Scientist: This site on the minor tail protein offers a helix rich in leucine, isoleucine and other nonpolar residues, with charged and polar groups close by. How does a small helical binder cover the greasy surface while accommodating its polar neighbours?

The target sequence is: MSGGNDPPRKEEMTTIARTRTPEEIARNYEMHMGFLKDSVEELNELLGLTDAEHKATIGYIGNARMGRDGWDYSDCRWSVFLPHPGRVGKDDDVIGGWREGSFEGVMAARRDLKTLITGVKLAKQIG

The starting minibinder, 64 residues long, is: MNREEIIKKIEEVAKENGMTLKELKETLRSVIRSFGFKQLVKFFAILDNSESQAKQLVKVVMEQ

Backbone model:
């Protein structure tokens, strides 16, 4: 920062740093979790699964703790629970294992699920 | 479907999607690399393919 005649504008300095605020990071994560949920619904539609007990779902593994502002999920791992042939259950196969707020984790899960969805679409067309 | 019918169907699907046979096979191999052979067979079985047919498809996909 130059010590010249023009002081930097406080809010623009924060934005210019290209560093997202904690609130922006949280919003971005939640947005991508929403996109992941949409993709899970797409997978279920492609596989013709409507039964809540057999559908792919998003859930978490681990211990939530009661915090000051509600449940604290920082020690939990989010996963996509994939359906199982014949009988679908949460215990069989998963995508992910990411911590709450992990942008890299949710994006990796989205990427893996997109790959799976693409494969399912092609397999359906093959027969 | 037998192996030859599967190959013909894959070729038709590739054409319908604007893909070469190689590109379609690479896409399905990507699923196998990400989720494993057994997982792919499970999903093909859910799609009303027999387990035998699903295994045949995977075998054809993994061939050169």
């Amino acid at each position: 920062m130059s010590g010249g005649n023009d002081p930097p504008r406080k809010e623009e300095m924060t934005t210019i740093a290209r560093t997202r605020t904690p609130e922006e990071i949280a919003r971005n994560y939640e947005m991508h979790m929403g996109f992941l949920k949409d993709s899970v619904e797409e997978l279920n539609e492609l596989l013709g699964l409507t039964d809540a007990e057999h559908k792919a779902t998003i859930g978490y593994i681990g211990n939530a703790r009661m915090g000051r502002d509600g449940w604290d999920y920082s020690d939990c791992r989010w996963s996509v629970f994939l359906p199982h042939p014949g009988r679908v259950g949460k215990d069989d196969d998963v995508i992910g294992g990411w911590r709450e707020g992990s942008f890299e984790g949710v994006m990796a899960a989205r990427r893996d699920l997109k790959t799976l969805i693409t494969g399912v679409k092609l397999a359906k067309q093959i027969g | 479907m037998n192996r030859e019918e599967i190959i013909k169907k894959i070729e038709e699907v590739a054409k319908e999607n604007g893909m070469t046979l190689k590109e379609l096979k690479e896409t399905l191999r990507s699923v196998i690399r990400s989720f494993g052979f057994k997982q792919l067979v499970k999903f093909f079985a859910i799609l009303d393919n027999s387990e035998s047919q699903a295994k045949q498809l995977v075998k054809v996909v993994m061939e050169q």

Colleague: We can compare each variant with the parent sequence, meaning the best design so far. The structures, and every verdict on whether binding grows, fades or holds, come from computation rather than measurement. All mutations are in the binder. In the starting model, its helix 1 meets target Q125 and I126, helix 2 follows the target helix from D112 to L122, helix 3 reaches target L47 and nearby loops, and helix 4 touches target I126.

Scientist: What happens with F35K and I46L?

Colleague: The variant ranks about the same, so the parent sequence stays. In helix 2, F35 lies against target I95, D112 and L116, whereas lysine only grazes target V94. In helix 3, I46 touches target L47, but leucine finds no steady partner. The contacts don't explain why these losses cost so little.

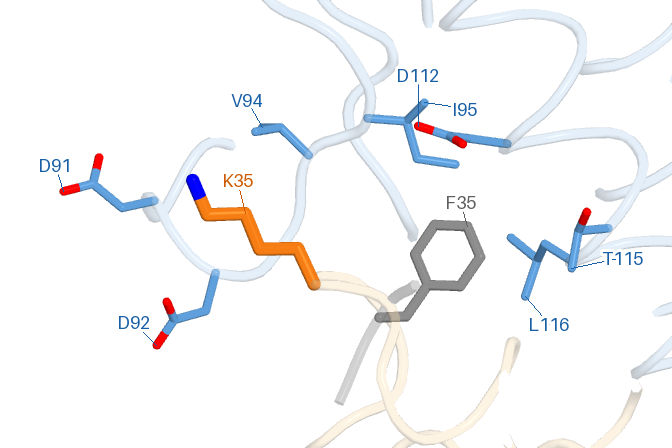
F35K near target I95, D112 and L116, with the old side chain gray, the new one orange and target residues blue. Dashes in these pictures mark polar contacts in a single prediction; the text goes by what most predictions agree on, which may be fewer bonds.

Scientist: How about I46A with L47M?

Colleague: Predicted affinity is essentially unchanged, and neither mutation is kept. Alanine gives up the contact with target L47. Next door, the binder's own L47 rests against target L47, V120 and K124, and methionine retains all but V120. A flexible nonpolar chain seems a passable substitute there.

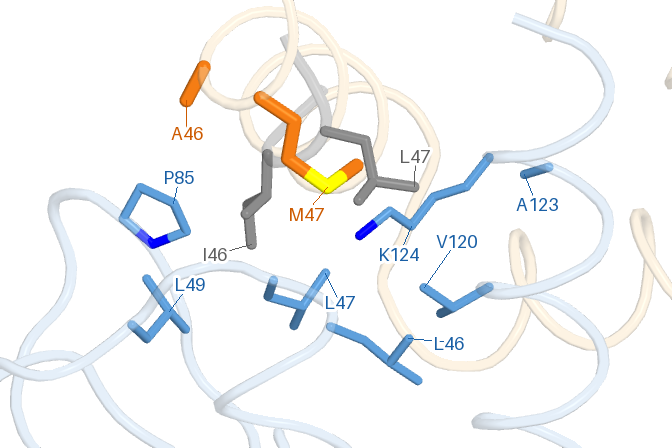
L47M and I46A beside target L47, V120 and K124.

Scientist: And V13L together with I46K?

Colleague: That variant ranks far lower. V13, in helix 1, normally fits against target Q125 and I126, and I46 against target L47, but now the binder cannot be placed reliably. Since position 46 tolerates other substitutions, the larger residue at 13 is a suspect, though the lysine's charge could also matter.

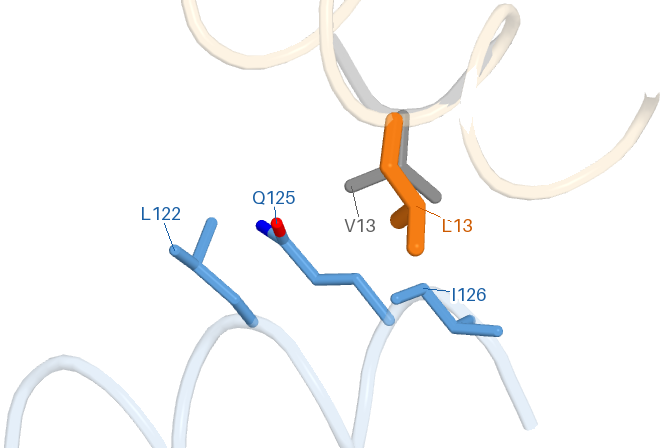
V13L laid onto the parent's pose, near target L122, Q125 and I126.

Scientist: What do V13Y, L28F and F44V do?

Colleague: Predicted affinity falls sharply, and no trustworthy arrangement emerges. In the parent, V13 meets target Q125 and I126, L28 in helix 2 covers target G119, and F44 in helix 3 covers target A123. Glycine lets a neighbouring helix approach closely, so a ring at 28 might crowd it, but the three effects can't be separated.

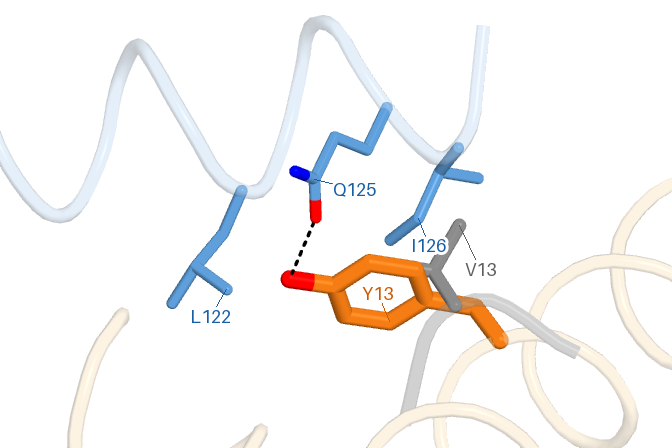
V13Y with target L122, Q125 and I126.

Scientist: What about I10M and L57K?

Colleague: The modelled interaction gets much stronger, and this becomes the parent sequence. Methionine in helix 1 keeps isoleucine's contact with target I126. In helix 4, L57 also touches I126, while lysine just brushes target G127. Methionine may fit more comfortably, or lysine may suit the interface edge near the end of the target chain. The contacts alone don't account for so large a gain.

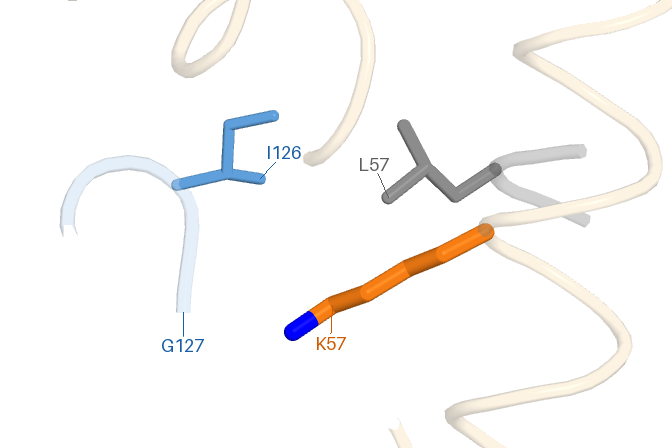
L57K beside target I126 and G127.

Scientist: How does K42A with F44Y compare?

Colleague: It ranks lower than the new parent. Both positions are in helix 3. Alanine still touches target P85 but loses the lysine's salt bridge to target D93. Tyrosine sits on target A123 as phenylalanine does. The missing charge pair is a plausible cause, although the added hydroxyl may contribute.

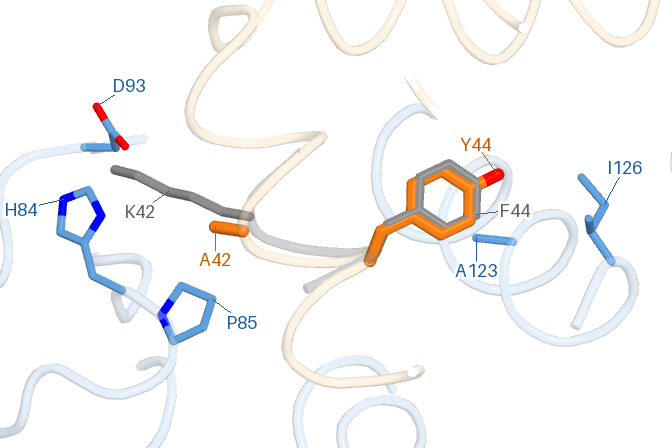
K42A and F44Y with target P85, D93 and A123.

Scientist: And N17L plus F35Y?

Colleague: Predicted affinity falls. N17, in helix 1, hydrogen-bonds to target Q125, whereas leucine only skims Q125 and L122. Tyrosine at 35 stays against target I95 and L116 and hydrogen-bonds to the backbone of target D112, while binder L28 gains contact with target L122. Those additions may not repay the lost bond at 17, or tyrosine itself may fit less well.

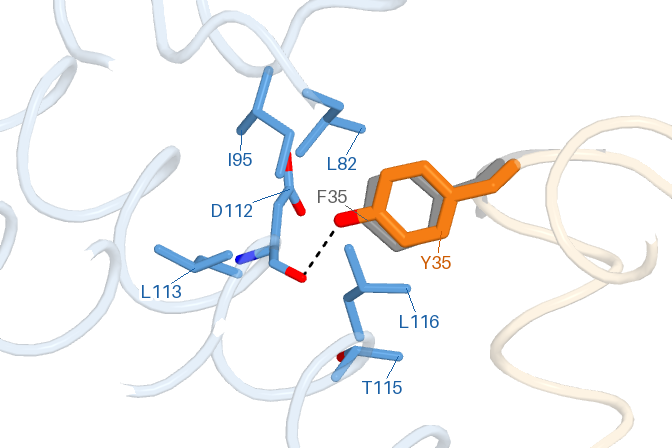
F35Y among target I95, D112 and L116.

Scientist: What comes of M10Q and L47E?

Colleague: The modelled interaction gets much weaker. Glutamine keeps little of methionine's contact with target I126. Glutamate forms a salt bridge with target K124, but gives up leucine's packing against target L47 and A123. Binder L28, F35 and Q39 lose contacts too. A charge pair probably cannot make up for turning two nonpolar contact residues polar.

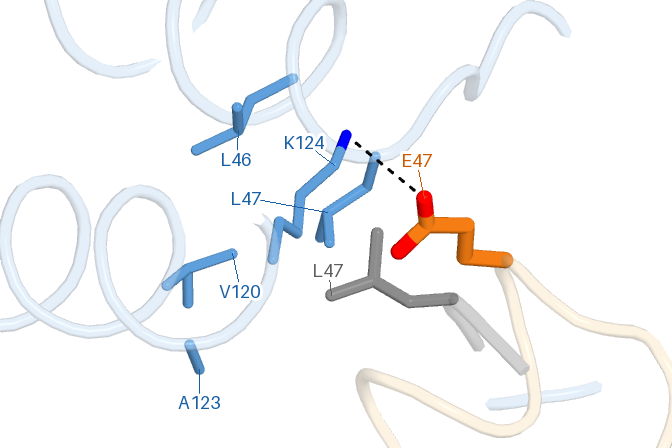
L47E near target L47, A123 and K124.

Scientist: Suppose V13Y is paired with L47M?

Colleague: The variant ranks far lower. With no dependable model of the complex, I can't say what replaces V13's contacts with target Q125 and I126, or the leucine's with target L47, A123 and K124. L47M is tolerated alongside I46A in the starting design, which points toward tyrosine being too bulky at 13.

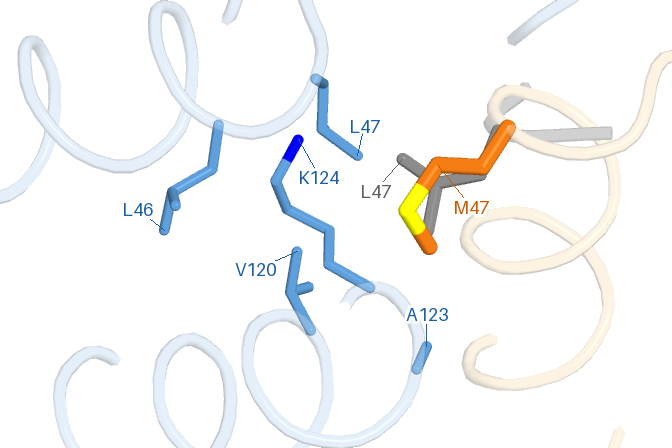
L47M with target L47, V120, A123 and K124.

Scientist: What about L24Y, L28V and L47F?

Colleague: There is a large fall in predicted affinity. The parent's three leucines cover target L122, G119 and the patch around A123, respectively, and the variant's placement is uncertain. Rings and a branched valine may fit these surfaces poorly despite being largely nonpolar, but no single mutation can be blamed.

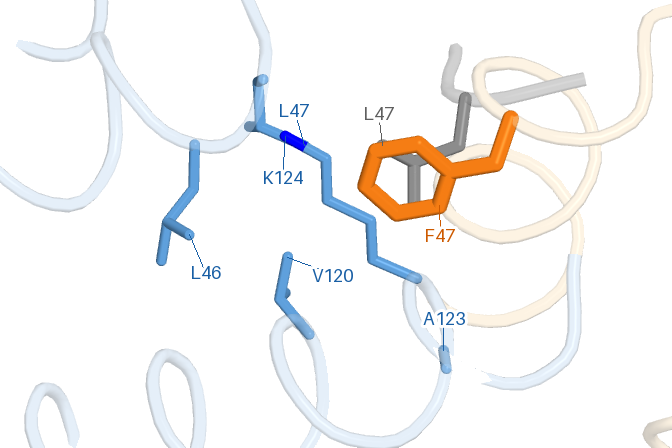
L47F beside target L47, A123 and K124.

Scientist: How do F35A and D48L fare?

Colleague: They rank far lower, with no reliable binding arrangement. Alanine removes the ring that spans target I95, D112 and L116, while leucine replaces an aspartate that only grazes target G127. Losing the ring is a tempting explanation, but the F35K variant loses it without penalty. Side-chain length may matter, or D48L may do the damage.

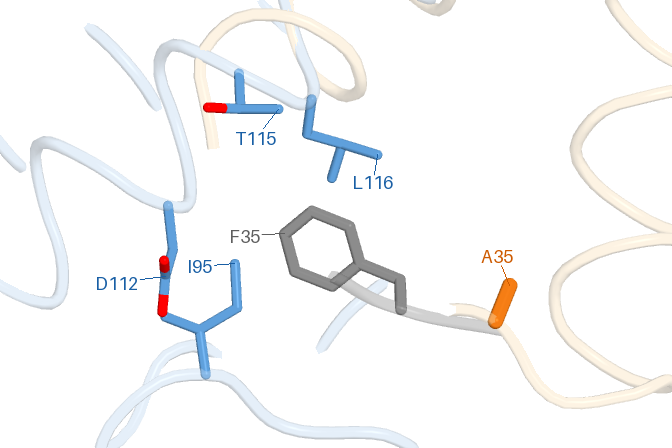
F35A laid onto the parent's pose, with target I95, D112 and L116.

Scientist: And N17H with K57S?

Colleague: The modelled interaction gets weaker. Histidine preserves the hydrogen bond to target Q125 and adds packing against Q125 and L122. Serine loses the lysine's faint contact with target G127. Those changes don't clearly explain the decline, and either mutation could be responsible.

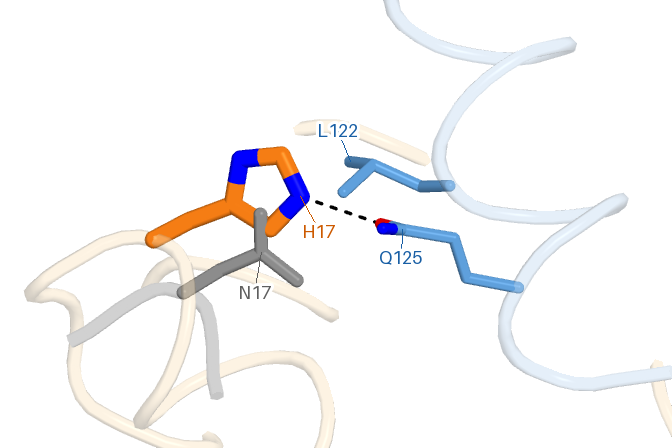
N17H beside target L122 and Q125.

Scientist: What is the effect of K9L and F35N?

Colleague: Predicted affinity falls steeply. In the parent, K9 in helix 1 leans on target I126 and F35 covers target I95, D112 and L116; the variant has no convincing placement. Asparagine, like alanine, may be too short to cover that patch, though K9L clouds the comparison.

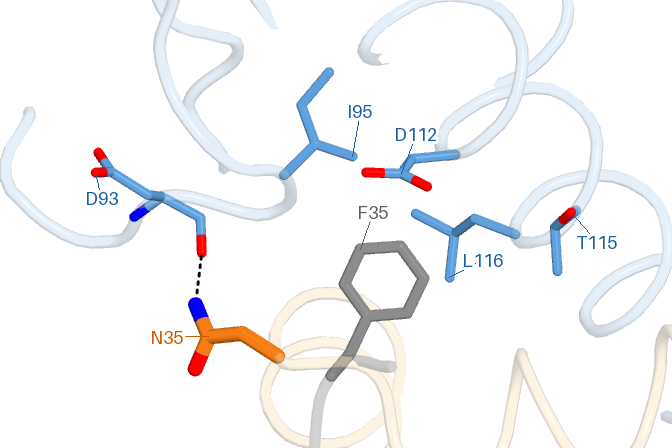
F35N near target I95, D112 and L116.

Scientist: What about E16R, S30E and S34K?

Colleague: Predicted affinity rises, and all three enter the parent sequence. Both serines, in helix 2, scarcely reach target T115. E30 now rests against it, while K34 touches it, hydrogen-bonds to it and forms a salt bridge with target D112. R16 brushes target Q125, where glutamate has no steady contact. Binder N17 and K57 also gain packing against target L122 and I126, respectively. Longer side chains seem to reach polar partners that serine misses, though K34's share isn't isolated.

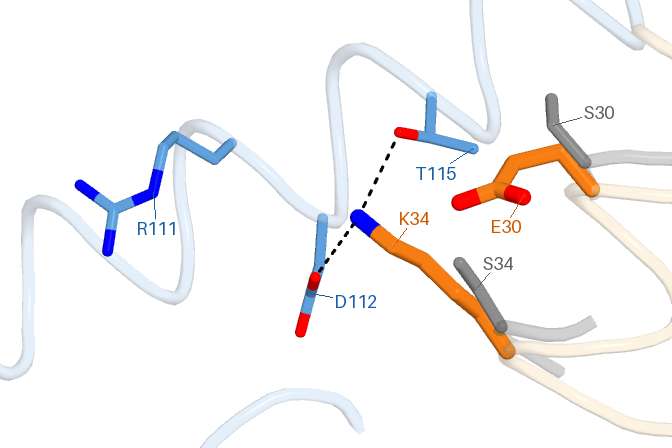
S34K and S30E with target R111, D112 and T115.

Scientist: How about L24F, F35Y and F43A?

Colleague: This variant ranks far lower. F43, in helix 3, nestles among target L47, P83, L116 and V120, while alanine hardly reaches that cluster. Binder E30 loses its packing and K34 its hydrogen bond with target T115. There are gains: F24 adds target I126 to L122, and Y35 adds target V94 and a backbone hydrogen bond to D112. The space left at 43 plausibly outweighs them.

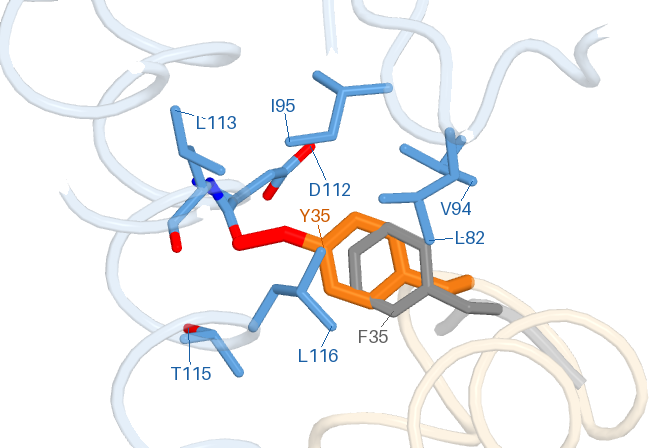
F35Y among target V94, I95, D112 and L116.

Scientist: And F37V with F44M?

Colleague: The modelled interaction gets stronger, so both are carried forward. Neither residue at 37, in helix 3, touches the target steadily. Methionine at 44 keeps target A123 but loses phenylalanine's contact with target I126, and target L82 now meets binder F43 instead of Q39. Helix 3 may settle more favourably, but the contacts give no clear explanation.

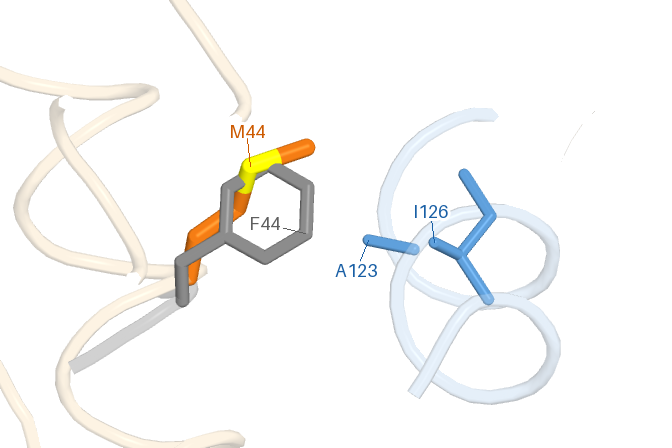
F44M beside target A123 and I126.

Scientist: Which design ranks highest overall?

Colleague: That one, which ranks far above the start and carries I10M, E16R, S30E, S34K, F37V, F44M and L57K.

Its sequence is: MNREEIIKKMEEVAKRNGMTLKELKETLREVIRKFGVKQLVKFMAILDNSESQAKQKVKVVMEQ

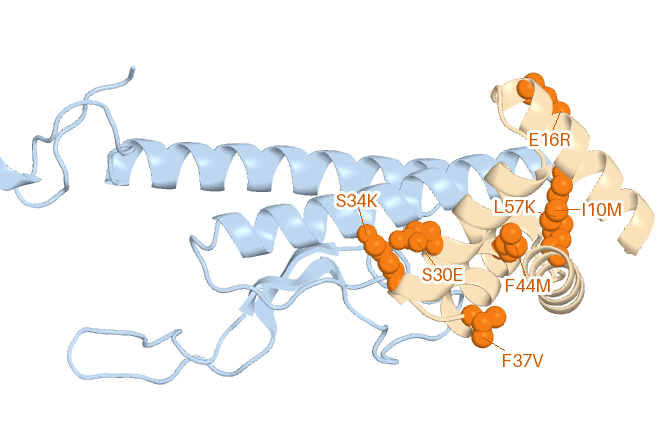
The final complex, with the target pale blue, the binder pale orange and side chains that differ from the start as orange spheres.

Scientist: So what does this target want from a binder?

Colleague: The predictions favor a nonpolar face of well-matched sizes. Binder M10 and a compact V13 meet target I126, leucines at 24 and 28 cover target L122 and G119, and M44 covers target A123. A long side chain at 35, here phenylalanine, lies by target I95 and L116. Binder F43 fills the cluster around target L47 and V120, with leucine or methionine nearby at binder position 47.

Around that face, they favor polar partners: binder N17 for target Q125, E30 and K34 for target T115 and D112, K42 near the target loops bearing P85 and D93, and K57 by the end of the target chain. Position 46 appears more forgiving. They disfavor variants that enlarge 13, put a short residue at 35 or 43, or make 10 and 47 polar, even when a new salt bridge or hydrogen bond appears. Because the mutations come in groups, each preference remains an inference.